# Packing, charge and the helical face of DivIVA

Target, the cell division protein DivIVA from *Paenibacillus*: MAKRYFTVEEANGLLPAVQDQISGLKEIKKKFEDKYAELREKRQAVRRLGGKEAYDPLFELECDLEFLQIEARGMIQHFYHQGIELKDIDSGLVDFPSILGGEEVLLCWRSGEERIGYYHSRQDGYTGRKPLPGD

Starting binder, a 79-residue minibinder: NESLFEYVKKNYPDLREEFLEFLDRILKAIPKGYYPKFLELIEKKLEESLKKMKDPELQALIELQIKVVKYLQKKYENQ

A model of the two together, with the target as the first chain:
């Protein structure tokens, strides 16, 4: 995969799309969790009833779960294909590879932040992020 | 300059293979009489995802998956 570097302006321009993609991933994750809990409940009920052999009432749920995983993997792969590093779905944390002052850095954005305001080295990570240079 | 469809085919090959393997696993595990219902279920879920999807590359990926499902529907209709 070819490495892509973003300017701050390019990354900021992508934030509305990134927010939409993260929201879609959060929705898939919630659907998966809900259906997985339903599957666990129904498996437990089947065991209690002695496993009557009508047909597999769990088939559609199991297919749904596999399909949601494929959808999620596609959306996650899309981030990496764009060159954007998805770090955490729940907090909506992404990094954009960039070059500032001749150094490779990661422009850091978290869902809820208006614009790109921080960067860090790959080694320092989110917890070591610094404000972008002002003037 | 490649069409978006050709671009997606070249750049998401692992996802295409993963989707095909998923379909193959399920079809091998169920009687052939259930194939139309299973394929219809998958097609409906893909169509719902497509309606919600705003990103053109992901739309094209879903459209390719729908084409695979429709191919299989036609294949098993003629058996």
């Amino acid at each position: 995969m070819a490495k892509r570097y973003f300017t701050v302006e390019e990354a900021n321009g992508l934030l509305p799309a990134v927010q939409d993609q993260i929201s879609g991933l959060k929705e898939i994750k919630k659907k998966f969790e809900d259906k997985y809990a339903e599957l666990r409940e129904k498996r437990q009920a089947v065991r209690r009833l002695g496993g009557k052999e009508a047909y597999d009432p769990l088939f559609e749920l199991e297919c749904d779960l596999e399909f949601l995983q494929i959808e999620a993997r596609g959306m996650i792969q899309h981030f990496y294909h764009q060159g954007i590093e998805l770090k955490d779905i729940d907090s909506g944390l992404v990094d954009f590879p960039s070059i500032l002052g001749g150094e490779e850095v990661l422009l850091c954005w978290r869902s809820g932040e208006e614009r790109i305001g921080y960067y860090h080295s790959r080694q320092d990570g989110y917890t070591g992020r610094k404000p972008l240079p002002g003037d | 300059n490649e069409s978006l469809f050709e671009y997606v085919k070249k750049n998401y090959p692992d996802l295409r293979e993963e989707f095909l393997e998923f379909l193959d696993r399920i079809l091998k595990a169920i009687p052939k009489g259930y194939y139309p219902k299973f394929l219809e279920l998958i097609e409906k879920k893909l169509e719902e995802s497509l309606k919600k999807m705003k990103d053109p590359e992901l739309q094209a990926l879903i459209e390719l998956q729908i084409k695979v499902v429709k191919y299989l529907q036609k294949k098993y209709e003629n058996q």

## The site

DivIVA helps organize cell division and the cell poles in many Gram-positive bacteria. The binder sits against two helical stretches of the target, one from D20 to K35 and one from P57 to H81, with Y55 in a nearby loop. Nonpolar F59, C63, F67 and I70 form a greasy strip. Around it lie acidic residues (D20, E27, E60, D64, E66, E71), basic ones (K31, K35, R73) and, towards one end, H78 and H81.

The starting binder answered this surface with helices. Its I26 and F38 packed on the target's F59 and C63, F22 covered E66 and I70, and L46 lay on F67. Around them, K45, K52 and K54 paired with D64, E27 and D20, while E18 paired with R73. Y12, D55 and L58 met H78.

The structures and the outcomes below are all computed, not measured, and any of them may be mistaken. Each variant is compared with its parent, the best design up to that point.

## The strip of F59, C63 and F67

The first variant carried two mutations in helix 3: F to I at position 38 and L to F at position 46. F38 had packed on the target's F59 and C63, and L46 on its F67. Predicted binding was far weaker, so the parent stayed. The model did not place this variant reliably, so its new contacts cannot be read. A likely reason is that isoleucine lacks the broad aromatic face that F38 had offered, though the mutation at 46 may share the blame.

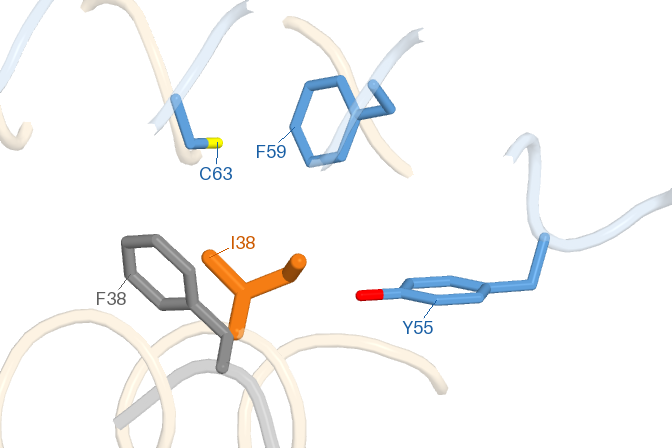
F to I at position 38, near the target's Y55, F59 and C63, with the old side chain in gray, the new one in orange and the target's residues in blue. Here and below, any dashes link polar atoms that lie close in one sampled model; some don't hold up in repeat predictions, and the text doesn't count them.

The next variant combined I to L at position 26 with S to L at position 49. I26 had packed on the target's F59 and C63, while S49 had hydrogen-bonded to E71. This pair was inferior by the computed score, and the parent was kept. Again no dependable pose emerged. Leucine cannot form the side-chain hydrogen bond that serine made, which may have contributed.

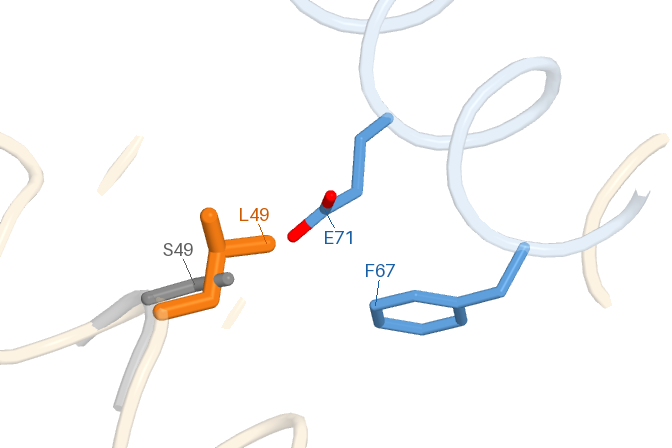
S to L at position 49, near the target's F67 and E71, with the variant laid onto the earlier design's pose.

## The D20 and H78 ends

Here K became Y at position 54 and L became Y at position 58. K54 had formed a salt bridge with the target's D20, and L58 had packed on H78. The modelled interaction got weaker, and neither mutation was carried forward. The new contacts were too uncertain to interpret, but tyrosine has no positive charge with which to answer D20, a plausible part of the loss.

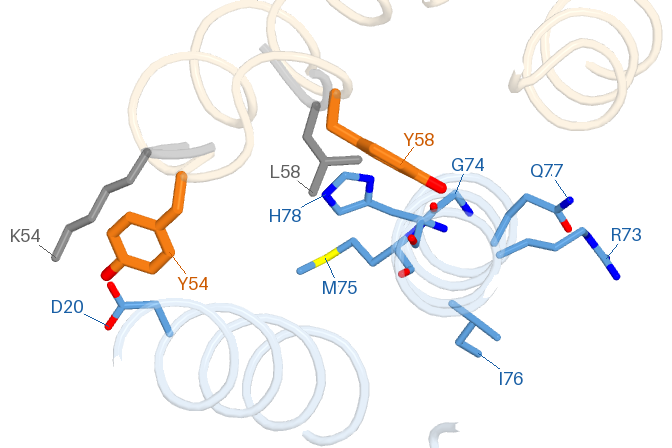
L to Y at position 58 and K to Y at position 54, near the target's D20, R73, G74, M75, I76, Q77 and H78, with the variant laid onto the earlier design's pose.

## The R73 to Q77 stretch

A single mutation came next: L to I at position 15, in helix 2. L15 had packed on the target's R73, G74 and Q77. Computed binding went up by a large margin, and I15 became part of the new parent. Yet I15 showed no steady contact of its own in this model. The binder's R16 gained a hydrogen bond to the backbone of I70, while Y12 lost its contacts with Q77 and H78. These changes do not explain so large a gain.

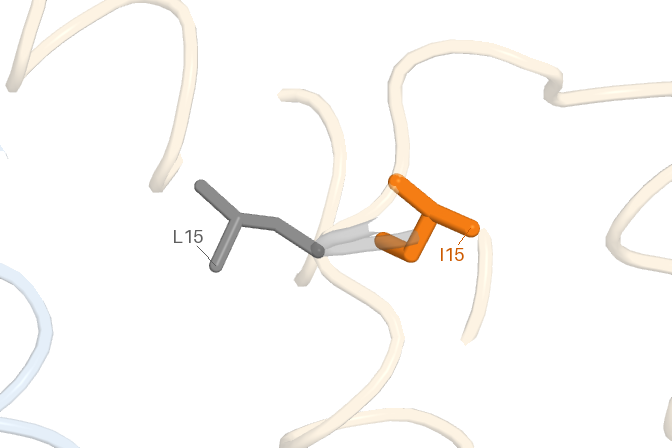
L to I at position 15, with the old binder laid onto the new pose and no target residue close enough to be drawn.

## From E66 to I70, and back to the ends

Built on that parent, the next variant changed F to Y at position 22 and K to L at position 54. F22 had packed on the target's E66 and I70; K54 had its salt bridge with D20. The pair was predicted to be harmful, and the parent stood. Y22 still packed on E66 and I70, added F67, and hydrogen-bonded to the backbone of C63. L54 touched D20 but could not neutralize it, and that lost charge pairing may have outweighed the gains.

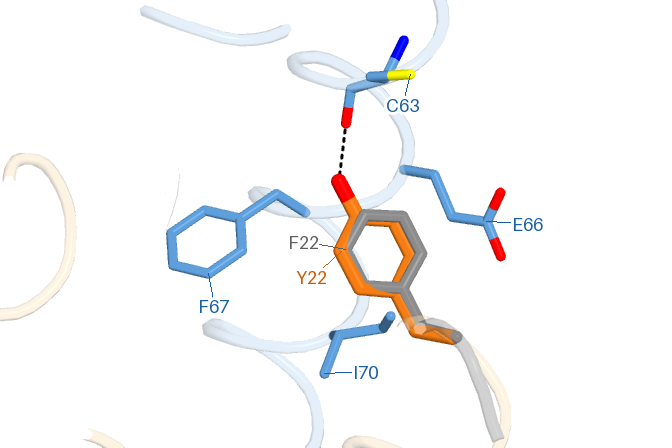
F to Y at position 22, near the target's C63, E66, F67 and I70.

Then F became M at position 19 and L became I at position 58. F19 had only grazed the target's F67 and I70, while L58 had packed on H78. Predicted binding was much weaker, and both mutations were dropped. M19 nevertheless packed on F67, and I58 stayed on H78. The binder's Y34 lost its contact with Y55, but the contacts do not account for a drop of this size.

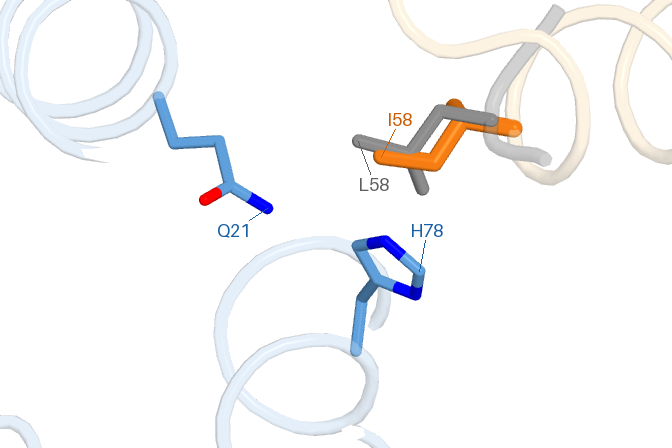
L to I at position 58, near the target's Q21 and H78.

## The E60 side

Two mutations in helix 3 followed: K to R at position 37 and L to F at position 41. K37 had formed a salt bridge with the target's E60, and L41 had made only slight contact with E60, C63 and D64. This variant was superior by the computed score and became the parent, carrying both mutations with it. R37 kept the salt bridge and also packed on Y55, while F41 packed on E60 and D64. The binder's F19 and F22 gained contact with F67, though F38 lost F59. The larger side chains probably covered more of this edge, but the pair does not show which mattered more.

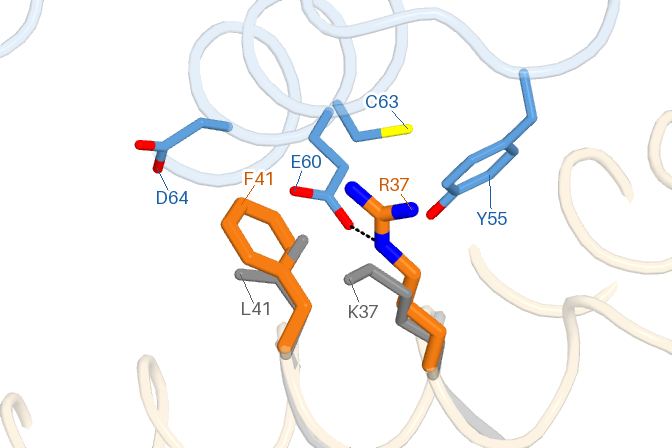
L to F at position 41 and K to R at position 37, near the target's Y55, E60, C63 and D64.

From this parent, I became M at position 26 and R became Y at position 37. I26 had packed on the target's F59 and C63; R37 had packed on Y55 and paired with E60. The computed result was worse, so the parent was retained. M26 only brushed F59 and E66, and Y37 had no steady contact. Losing the positive charge opposite E60 is a likely cost, even though F38 regained F59 and F41 reached C63.

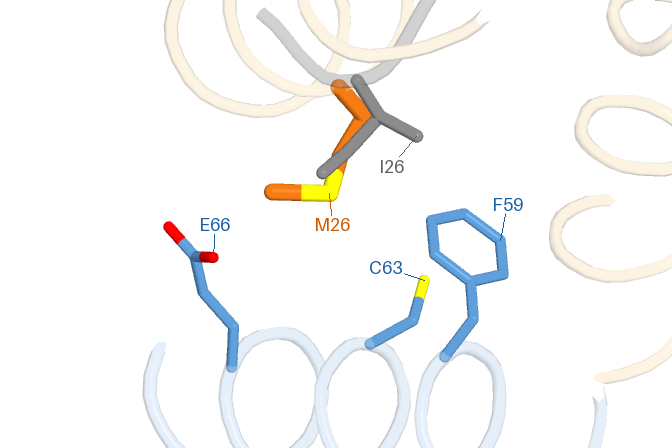
I to M at position 26, near the target's F59, C63 and E66.

The following variant returned position 41 from F to L and changed E to F at position 57. F41 had packed on the target's E60 and D64, and E57 on H78. Predicted binding fell, leaving the parent in place. L41 kept E60 but not D64, while F57 packed on both H78 and H81. The smaller side chain at 41 may have left that edge less well covered, though the mutation at 57 cannot be excluded as a cause.

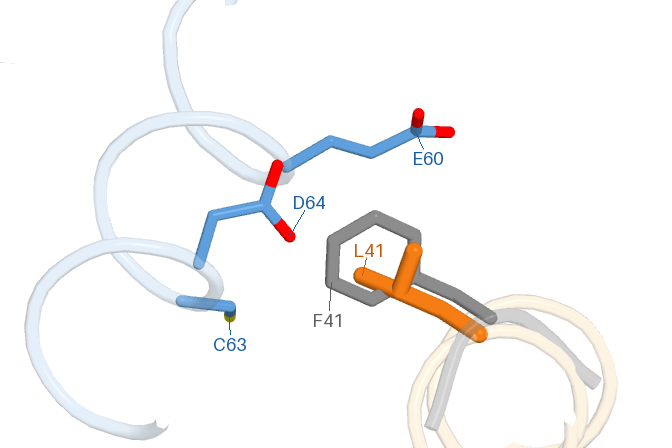
F to L at position 41, near the target's E60, C63 and D64.

## Around I70, Y55 and H78

Next, R became N at position 16 and Y became F at position 34. R16's side chain had hydrogen-bonded to the backbone of the target's I70, and Y34 had packed on Y55. The pair was predicted to be essentially harmless, but it offered no advance and the parent remained. N16 barely reached I70, while F34 still packed on Y55. An aromatic ring, rather than tyrosine's hydroxyl, seems to be what matters at 34.

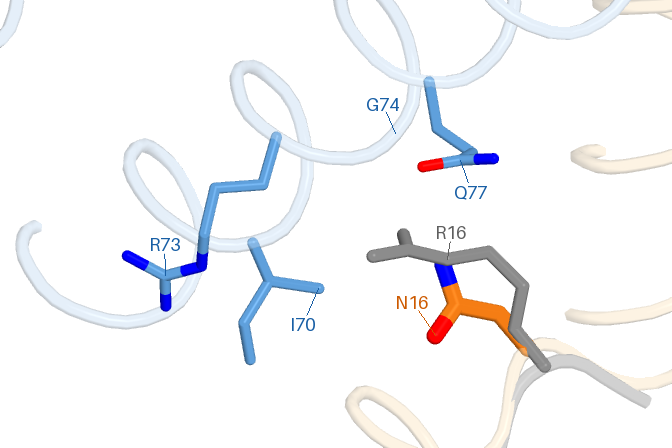
R to N at position 16, near the target's I70, R73, G74 and Q77.

Helix 4 then received E to V at position 57 and Y to E at position 71. E57 had packed on the target's H78; Y71 had no steady contact. The modelled interaction got stronger, and both mutations entered the new parent. V57 still packed on H78, and E71 stayed clear of the target. Y12 regained a hydrogen bond and packing with H78, and also packed on H81, while R16 lost its hydrogen bond to I70 and E18 its packing on R73. The renewed Y12 contacts may explain part of the gain.

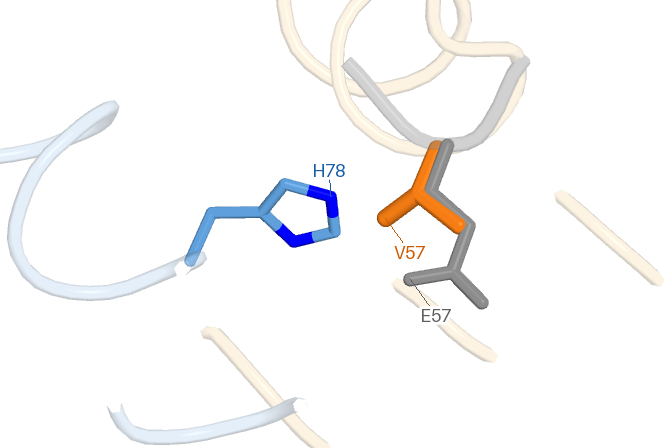
E to V at position 57, near the target's H78.

## D64, K35 and Y55

The next pair was K to L at position 45 and K to E at position 74. K45 had packed on the target's D64 and F67 and paired with D64, but it also sat near the like charge of K35. K74 had no steady contact. Computed binding was practically unchanged, so the parent was kept. L45 preserved the packing on D64 and F67. Losing an attraction and a repulsion together may have roughly balanced out.

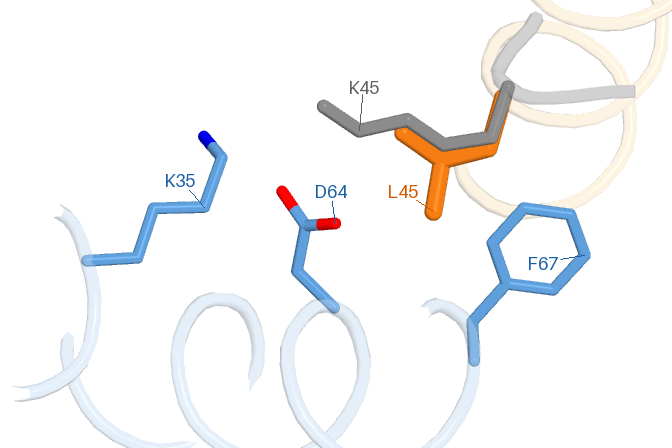
K to L at position 45, near the target's K35, D64 and F67.

Position 45 was then changed from K to Y, together with Y to E at position 34. K45 had the same mixed surroundings as before, and Y34 had packed on the target's Y55. Predicted binding dropped sharply, and the parent stayed. No trustworthy pose was available. Replacing an aromatic ring beside Y55 with a charged side chain is a plausible cause, but tyrosine at 45 could also have hurt.

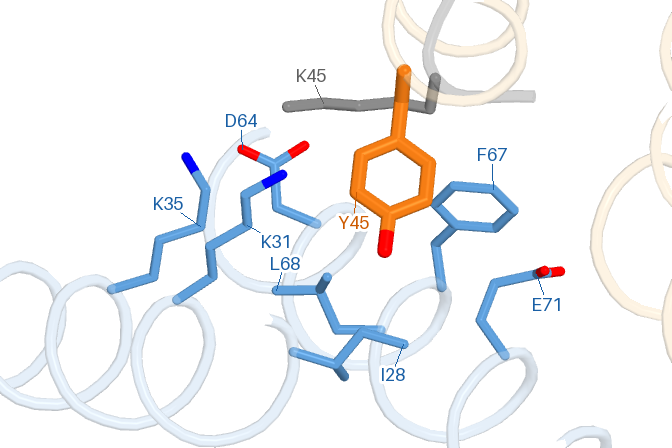
K to Y at position 45, near the target's I28, K31, K35, D64, F67, L68 and E71.

## From E66 to E71

This variant paired F to Y at position 22 with R to K at position 37. F22 now packed on the target's C63, E66, F67 and I70, while R37 packed on Y55 and paired with E60. The variant was inferior by the computed score and was not adopted. Y22 hydrogen-bonded to E66 and packed on I70 and R73, but lost C63 and F67. K37 packed on F59 without the salt bridge, and the binder's I30 and F38 both lost Y55. The reduced nonpolar packing probably outweighed the new hydrogen bond.

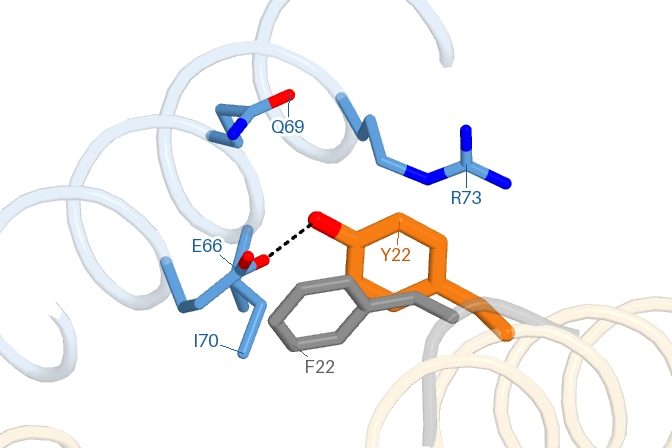
F to Y at position 22, near the target's E66, Q69, I70 and R73, with the old binder laid onto the new pose.

A to K at position 29 and S to A at position 49 came together next. A29 had no steady contact, and S49 had hydrogen-bonded to the target's E71. Predicted binding hardly moved, and the parent was unchanged. K29 just grazed F59, while A49 made only slight contact with E71. The hydrogen bond from S49 therefore appears to contribute little.

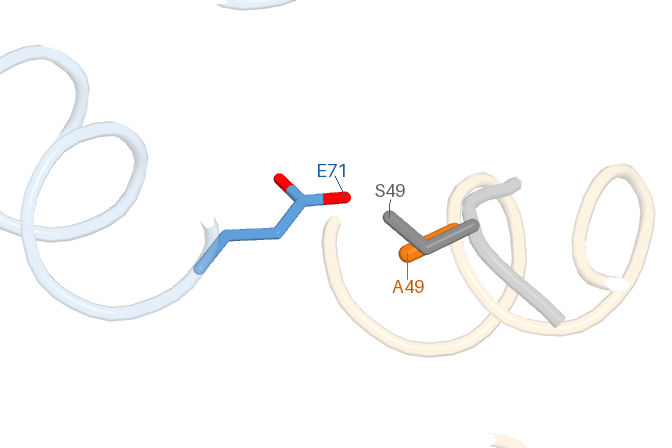
S to A at position 49, near the target's E71.

## The F59 and C63 strip again, and its surroundings

I became P at position 26 and F became V at position 38. I26 had packed on the target's F59 and C63, and F38 on Y55 and C63. The pair was predicted to be severely harmful, and the parent held. Its pose was not reliable enough to describe. Proline fits poorly within a helix, so it may have disturbed helix 2, while valine also removed an aromatic ring.

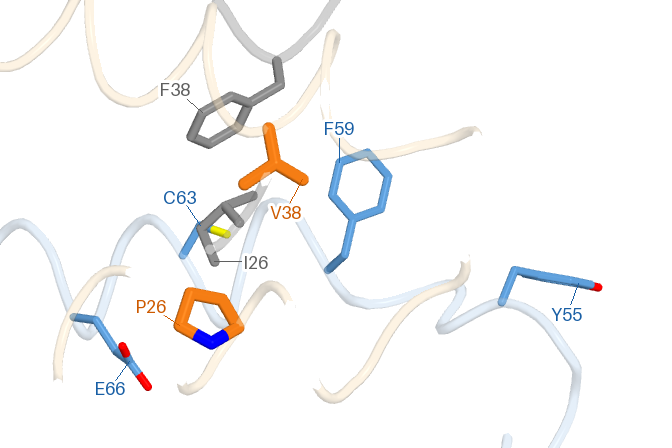
F to V at position 38 and I to P at position 26, near the target's Y55, F59, C63 and E66.

Position 45 was changed from K to L once more, now with E to N at position 21. K45 had packed on the target's D64 and F67 and paired with D64, near K35; E21 had no steady contact. The computed outcome was level with the parent, which was retained. L45 again kept the packing, and N21 remained out of contact. Preserved packing may be why the lysine's charge could be given up.

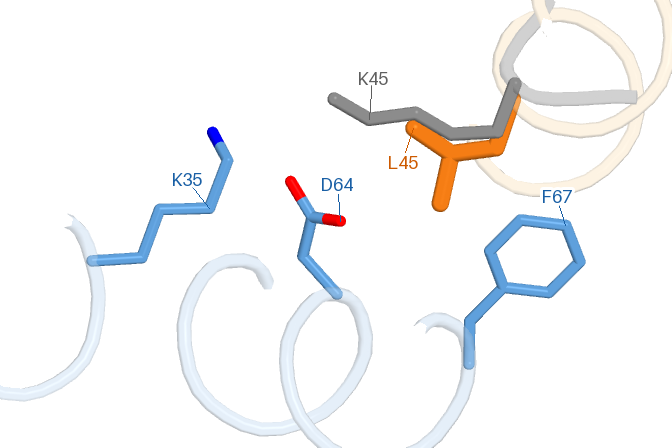
K to L at position 45, near the target's K35, D64 and F67.

Finally, L became I at position 4 and P became G at position 31. Neither residue had a steady contact with the target. Computed binding stayed about the same, and neither mutation was adopted. I4 and G31 also made no steady contact, which fits the small effect.

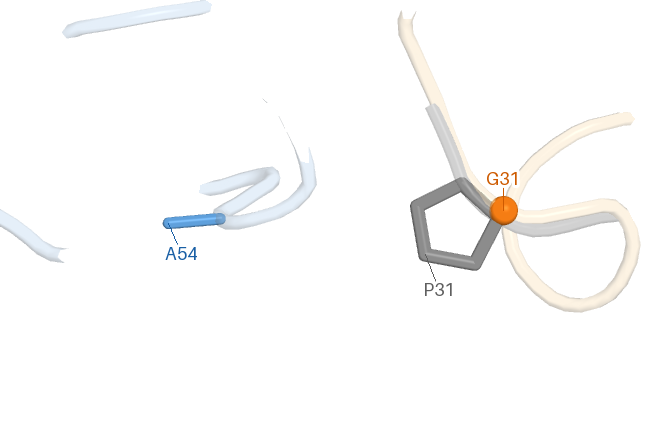
P to G at position 31, near the target's A54.

## The complete interface

The best design overall was therefore the parent established by E to V at 57 and Y to E at 71, which also carried I15, R37 and F41. Its predicted binding was far stronger than the starting binder's, and the model placed its interface with confidence. In this final model I15 did pack on the target's R73, G74 and Q77.

Final binder: NESLFEYVKKNYPDIREEFLEFLDRILKAIPKGYYPRFLEFIEKKLEESLKKMKDPVLQALIELQIKVVKELQKKYENQ

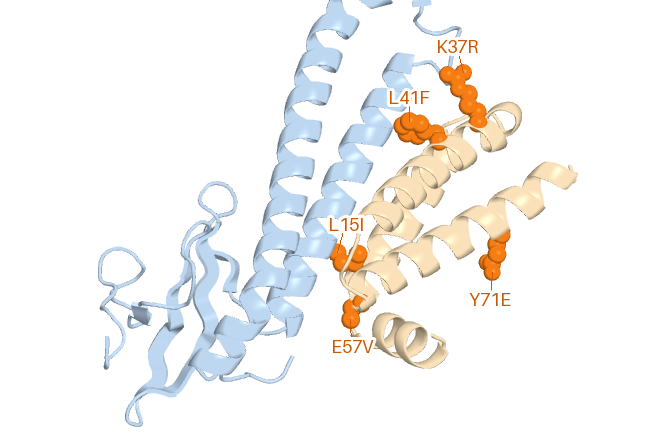
The whole final complex, with the target in pale blue, the binder in pale orange and the side chains that differ from the start as orange spheres.

## What this target wants from a binder

The predictions favor a nonpolar core against F59, C63, F67 and I70. Keep isoleucine at 26 and phenylalanine at 22 and 38: every replacement tried there came in a losing pair, so the preference is consistent but not isolated. Leucine at 46 is also the safer choice, as its one replacement was in a losing pair. At 34, an aromatic ring facing Y55 is favored, and phenylalanine served as well as tyrosine.

Along the edge, the predictions favor arginine at 37 opposite E60 and phenylalanine at 41, although the two arrived together. Lysine at 54 suits D20; both uncharged replacements appeared in weaker variants. At 45, leucine was tolerated twice, so packing seems to matter more than charge, while tyrosine is a risk. At 49, alanine was tolerated, but leucine came in a losing pair.

Near H78, valine at 57 and leucine at 58 are favored, again with doubt because each test there included another mutation. Isoleucine at 15 has the clearest support, since it was tested alone, but its contacts do not reveal why it helped.

Above all, avoid shrinking the aromatic at 38, placing a charge at 34 or putting proline in helix 2 at 26. Positions with little or no target contact, such as 4, 21, 29, 31 and 74, appear freer to vary, but offered no predicted gain in the changes tried.